# Minibinder variants against a stress-response A/B barrel protein

The site on this stress-response A/B barrel domain-containing protein from Mortierellaceae poses a mixed chemical problem. A binder meets an exposed β-strand whose backbone offers hydrogen bonds, while the side chains along it mingle hydrophobic surface with acidic groups that are costly to bury. All structures here are modeled, and every effect on binding is a prediction drawn from them, not a measurement.

Target sequence: MAILHTVLFKIKEDSSDEKAKEMMTTIAAFQNQLPELIQSMHSGVDKSAQTQGFSYSFTMIFKNKQDLDTYIASEAHTQFAQKIGYPLIKDAIVVDYEIPGSKF

Starting binder, 83 residues: MTVLEKFVDALDAYERGEMSPDEFAAFLRENGIKMYFEPEGDKFLGTVEYSPEEVAELFKRDPEYARRFIAAFLRLNRALLAQ

Predicted complex (target, then binder):
């Protein structure tokens, strides 16, 4: 049973698109750093009004909740949160879900 | 129809106002979908499992959160289906 880790970010108003791009590039690089945990990842940018400022998003796929929790505790994620995430992100929506029998 | 395809249809129905929080919870239960939401506070410390009933309670308590969640989830999960 696969678990999907879904996050949407609202960036602080005084931030730049360059900083947001660095954030998304750093997150994408996690696939290469933690290939045993992250099965695949998809991301996007949508600055339309209907996203209400939550313009940056990704979904990462893990084999199970334990692997997701290991990723959250990893040095790569922890360093990202401290050095990039907390300084740049105004708010986030984080939702994880498991779908029986799914393949991603 | 796969469970993921059904999930996207349910999210779409919810967004259109055609599914209530209780109907969404019933959908999760019927399809064995487990949802995990972050505790209040720190967005970087992981998520915990909500029962379908707890999801319905959350969506009733915070309708704006529910709308943002549903819209965002539709966008991302439609992209996953297109692969």
């Amino acid at each position: 049973m696969a678990i999907l880790h879904t996050v949407l970010f609202k960036i602080k108003e005084d931030s730049s698109d360059e900083k947001a791009k660095e954030m998304m590039t750093t997150i994408a690089a996690f696939q290469n750093q933690l290939p045993e945990l992250i099965q695949s990842m998809h991301s996007g940018v949508d600055k339309s009004a209907q996203t209400q400022g939550f313009s940056y998003s990704f979904t990462m796929i893990f084999k199970n909740k334990q692997d997701l929790d290991t990723y959250i505790a990893s040095e790569a994620h922890t360093q990202f949160a401290q050095k990039i995430g907390y300084p740049l992100i105004k708010d986030a929506i984080v939702v994880d879900y498991e779908i029986p029998g799914s393949k991603f | 129809m796969t469970v993921l395809e059904k999930f996207v249809d349910a999210l779409d129905a919810y967004e259109r106002g055609e599914m209530s929080p209780d109907e969404f919870a019933a959908f999760l239960r019927e399809n064995g979908i487990k949802m995990y939401f972050e505790p209040e506070g720190d967005k970087f410390l992981g998520t915990v499992e909500y029962s379908p009933e707890e999801v319905a309670e959350l969506f009733k308590r915070d309708p704006e959160y529910a709308r943002r969640f549903i819209a965002a989830f539709l966008r991302l999960n439609r992209a996953l289906l297109a692969q």

In the starting model, the binder's strand 1 pairs with the target strand carrying D96 and E98. Binder helices 1 and 4 lie against the sheet and its adjoining loops, and the loop after strand 1 reaches toward target Y86. Each variant is built on the current lead and compared with it. Residues belong to the binder unless marked as the target's.

## 1. F7Y/F73M

The binder with F7Y/F73M is predicted to be a far weaker hit than the starting design. In that design, F7 in helix 1 rests on target Y97, and F73 in helix 4 covers target T6, V95 and Y97. An added hydroxyl or a more flexible chain could disturb this shared patch, but the variant cannot be placed reliably on the target, and neither mutation can be singled out.

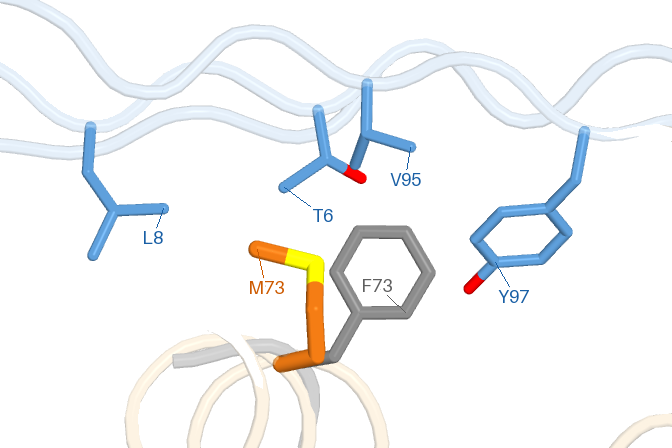
F73M beside target T6, L8, V95 and Y97, with the old side chain in gray, the new one in orange and target residues in blue. Dashes in these pictures mark polar contacts in a single prediction; some don't hold up in repeat predictions, and the text doesn't count them.

## 2. L76V

Predicted binding with L76V worsens. L76 in helix 4 touches target S57, while valine also reaches target F58 and T59. Elsewhere, R75 gains a hydrogen bond to target S57, and K43 loses its salt bridge with target D91. That loss may contribute, though the contacts offer no clear explanation.

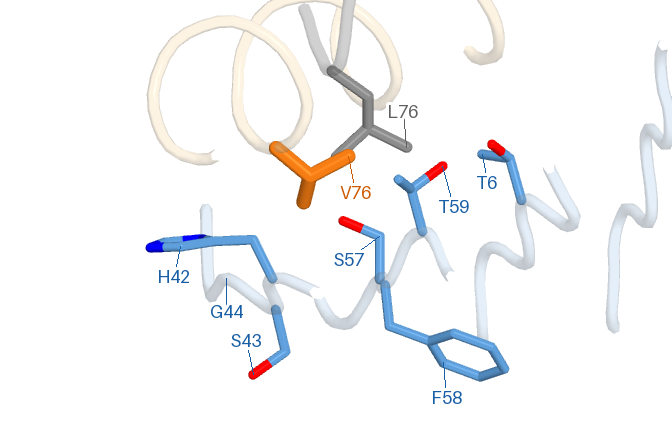
L76V with target T6, H42, S57, F58 and T59.

## 3. F73L/L76V

With F73L/L76V, modeled affinity for the target is greatly improved, and this variant becomes the current lead. L73 keeps target V95 and Y97 but leaves target T6, while V76 now meets target L4 and T6. Since L76V alone is unfavorable, the gain traces to F73L, at least alongside V76. The smaller leucine may let helix 4 settle better on the sheet.

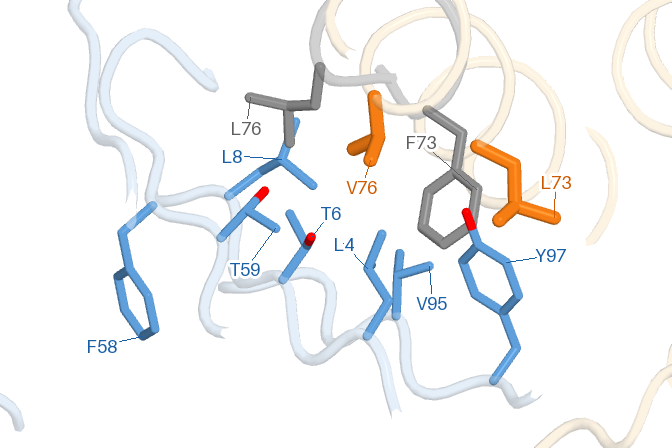
F73L/L76V among target L4, T6, T59, V95 and Y97.

## 4. I33V/L80R

The expected outcome of I33V/L80R is a loss of binding to the target. Position 33, just before strand 1, still touches target I99, and position 80 in helix 4 still lies against target L4 and F104. The unchanged partners leave the cause open. Valine offers less hydrophobic surface and arginine brings charge to nonpolar neighbors, so either could be responsible.

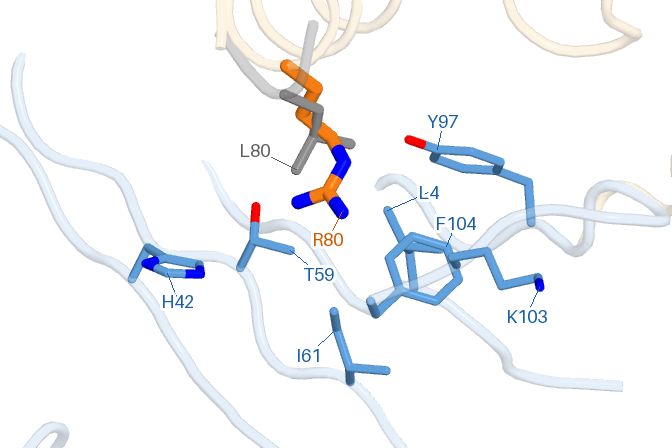
L80R near target L4, H42, T59, Y97 and F104.

## 5. Y36L/L80K

For Y36L/L80K, the computed call is far worse. In strand 1, Y36 contacts target I3, K65, D96 and E98 and hydrogen-bonds to that glutamate. Leucine preserves the backbone bond to target D96 but gives up target I3 and E98. Meanwhile, K80 only grazes the target where L80 sits against target L4 and F104. Both changes plausibly cost something.

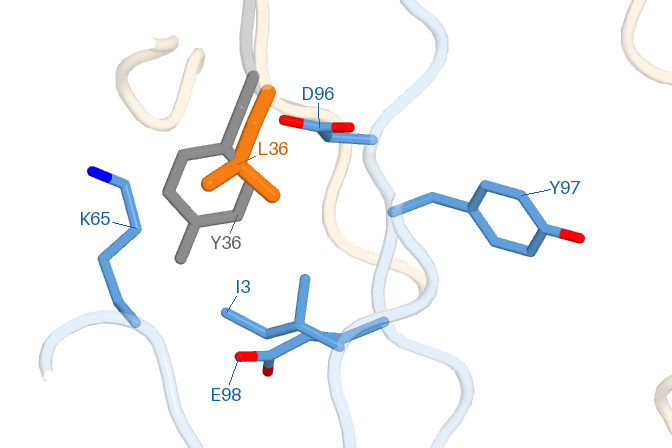
Y36L with target I3, K65, D96, Y97 and E98.

## 6. F44Y/V76Y

The binder with F44Y/V76Y is modeled as a much weaker hit than the current lead. In the lead, loop residue F44 nestles among target F9, A81, Y86, I89 and A92, and V76 faces target L4 and T6. The variant has no dependable bound model. A hydroxyl in the hydrophobic pocket and crowding beneath helix 4 are both possible causes.

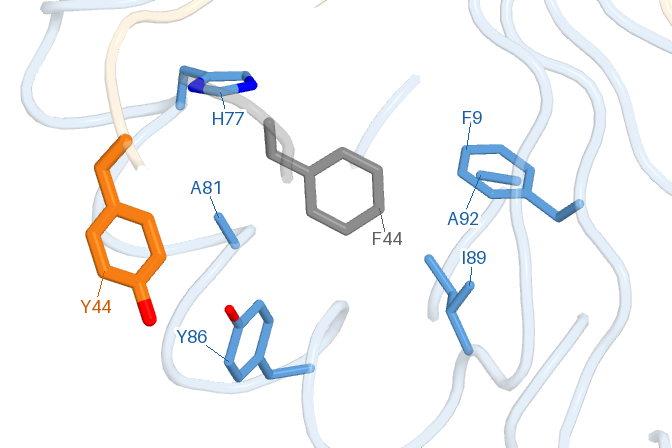
F44Y, with the variant laid onto the earlier design's pose, among target F9, H77, A81, Y86, I89 and A92.

## 7. T47E

With T47E, predicted affinity falls. Loop residue T47 hydrogen-bonds to target D96 and, through its backbone, to target K65. Glutamate keeps the backbone bond but loses the one to target D96 and puts a negative charge beside that aspartate. Trading a hydrogen bond for repulsion probably explains the decline.

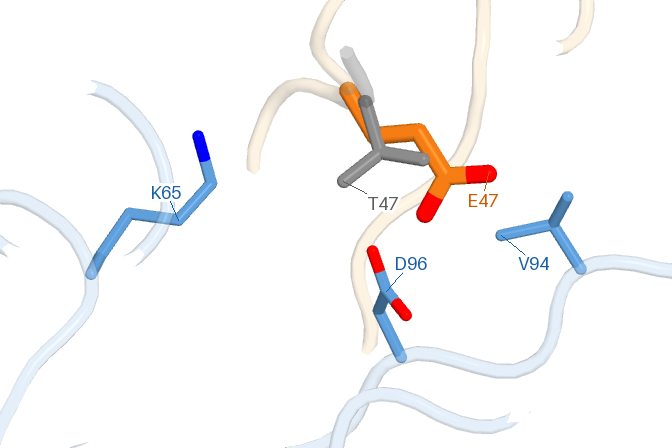
T47E next to target K65, V94 and D96.

## 8. Y36E

The computed outcome of Y36E is a large loss of binding. The tyrosine's contacts with target I3, K65 and E98 disappear, and the new carboxylate lies close to target D96. The binder shifts, and the backbone at position 36 pairs with target V94 instead of D96. Losing the ring and adding a like charge likely combine to unseat the strand.

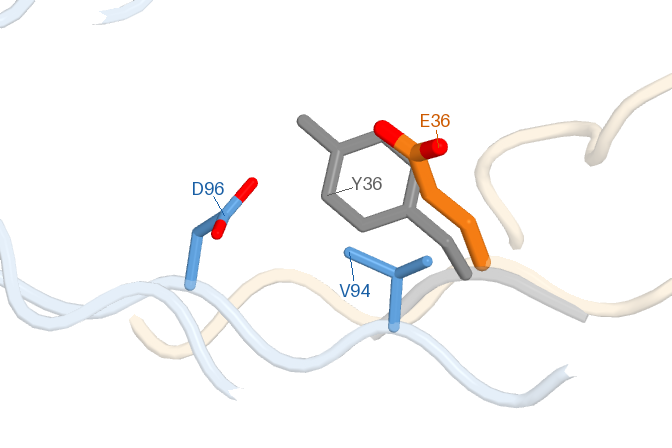
Y36E beside target V94 and D96, with the old binder laid onto the new pose.

## 9. K43M

For K43M, the predicted call is better, and the mutation joins the current lead. In the previous lead, this loop lysine merely brushes target Y86. Methionine lies against target I89 and A92, while neighboring F44 exchanges target I89 for F80. An uncharged, flexible chain seems to suit this hydrophobic rim.

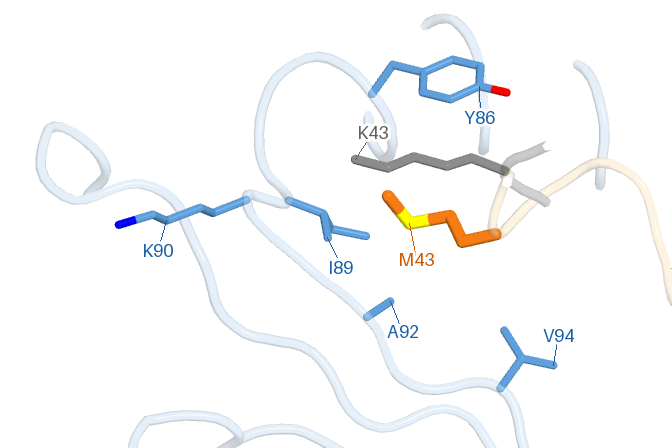
K43M with target Y86, I89, K90, A92 and V94.

## 10. F69A/N77H

The binder with F69A/N77H is predicted to be a stronger hit than the current lead, and both helix 4 mutations carry forward. F69 presses on target V95, whereas alanine scarcely reaches target I93 and V95, and F37 picks up contact with that valine. Binder H77 retains the asparagine's hydrogen bond to target Y97 and adds packing against it. Relief of crowding, the added ring contact or both could account for the gain.

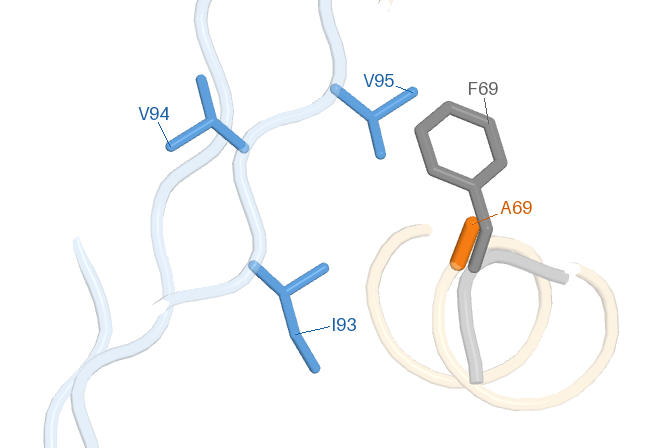
F69A facing target I93, V94 and V95.

## 11. L4Y

Modeled binding with L4Y holds, and the current lead keeps its leucine. Either side chain at this helix 1 position contacts target Y97, I99 and F104, suggesting room for a ring but little reward. Elsewhere, T47 gains a hydrogen bond to target K65 as binder H77 loses its bond to target Y97.

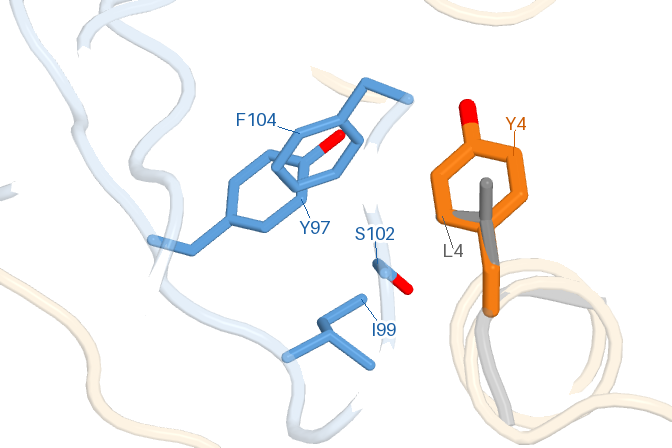
L4Y against target Y97, I99, S102 and F104.

## 12. K34Y

With K34Y, expected affinity for the target drops. Both residues touch target M1 and E98 from strand 1 and maintain the backbone bond to target E98, so the local contacts do not explain the result. Lysine's positive charge may simply complement the nearby glutamate better.

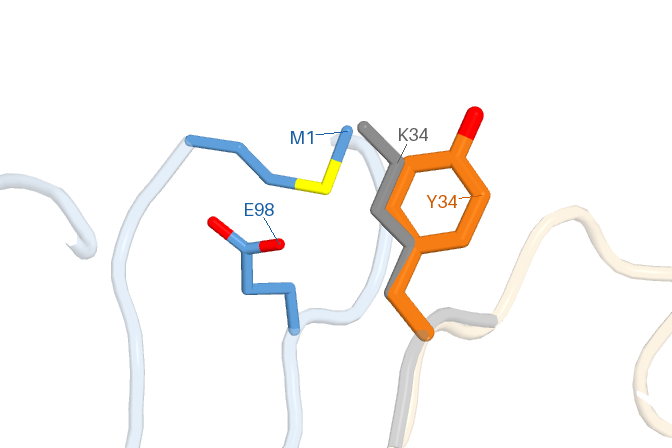
K34Y alongside target M1 and E98.

## 13. T47I

The predicted outcome of T47I is a large loss of binding. Isoleucine touches target K65, V94 and D96, but the threonine's hydrogen bonds to target K65 and D96 are gone. Together with T47E, this suggests that the target aspartate needs a small hydrogen-bond donor here.

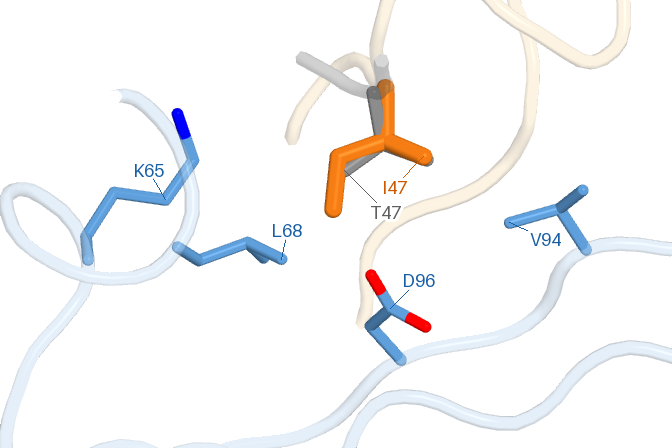
T47I among target K65, L68, V94 and D96.

## 14. F44M/R68Q

For F44M/R68Q, the modeled call is worse. Methionine retains most of the phenylalanine's pocket contacts but loses target H77. In helix 4, glutamine settles against target I93, which arginine only skims. Poorer filling of the pocket is a plausible cause, although neither mutation is tested alone.

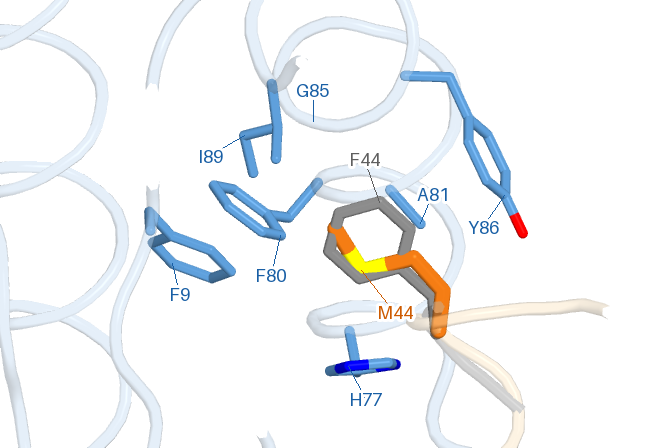
F44M surrounded by target F9, H77, F80, A81, Y86 and I89.

## 15. A72I/L73F

The binder with A72I/L73F is expected to be a far weaker hit than the current lead. Position 72 still touches target L8, but F73 reaches only target V95, where L73 also meets target T6 and Y97. R75 loses target L8 and its hydrogen bond to the backbone of target F54. Extra bulk may prop helix 4 away from the sheet, consistent with variant 3, though each mutation's share is unknown.

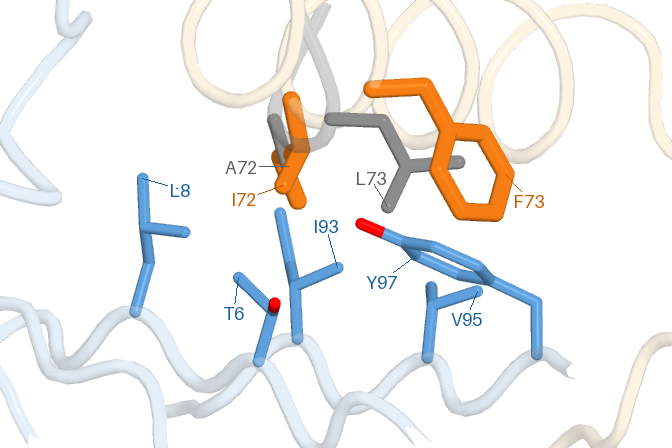
A72I/L73F with target T6, L8, I93, V95 and Y97.

## 16. F7W

Computed binding with F7W worsens. Tryptophan contacts target Y97 and I99, just as phenylalanine does, but nearby binder L4 loses target I99. The larger ring may disturb how helix 1 sits, although the contacts give only weak evidence.

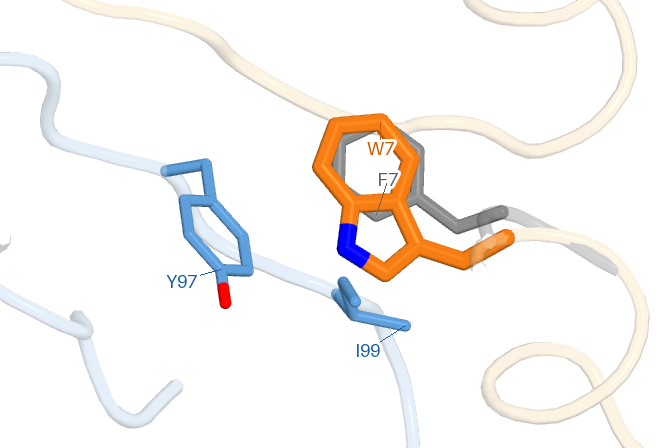
F7W beside target Y97 and I99.

## The final design

The best design is variant 10, which carries K43M/F69A/F73L/L76V/N77H and is predicted to bind far better than the start.

Final sequence: MTVLEKFVDALDAYERGEMSPDEFAAFLRENGIKMYFEPEGDMFLGTVEYSPEEVAELFKRDPEYARRAIAALLRVHRALLAQ

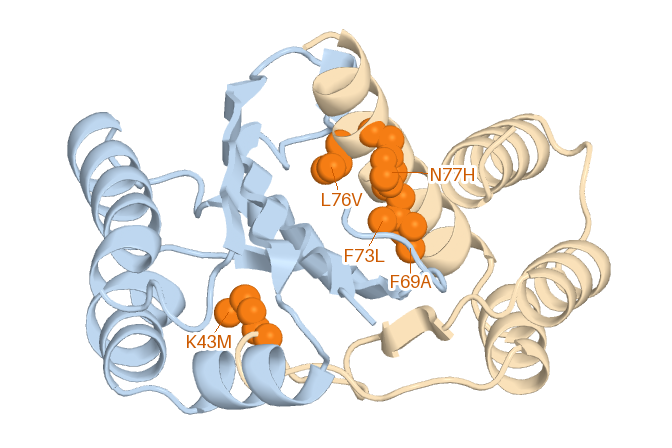
The whole final complex, with the target in pale blue, the binder in pale orange and side chains that differ from the start as orange spheres.

## What this target wants from a binder

Along the acidic strand, the predictions favor backbone pairing with target D96 and E98, supported by lysine at binder position 34, tyrosine at 36 and threonine at 47. They disfavor acidic side chains near target D96 and the loss of the threonine's hydroxyl.

Around the pocket lined by target F9, Y86 and I89, they favor hydrophobic loop residues: methionine at 43 and, on evidence from paired mutations only, phenylalanine at 44.

Over the sheet, the models prefer modest bulk, most clearly leucine over phenylalanine at 73. Alanines at 69 and 72, valine at 76, histidine at 77 and leucine at 80 are supported only in combination, and L76V alone is unfavorable. In helix 1, position 4 accepts leucine or tyrosine, while position 7 does best with phenylalanine. Variants that enlarge 7, 72 or 76, or put a positive charge at 80, all lose predicted affinity, although most also carry another mutation.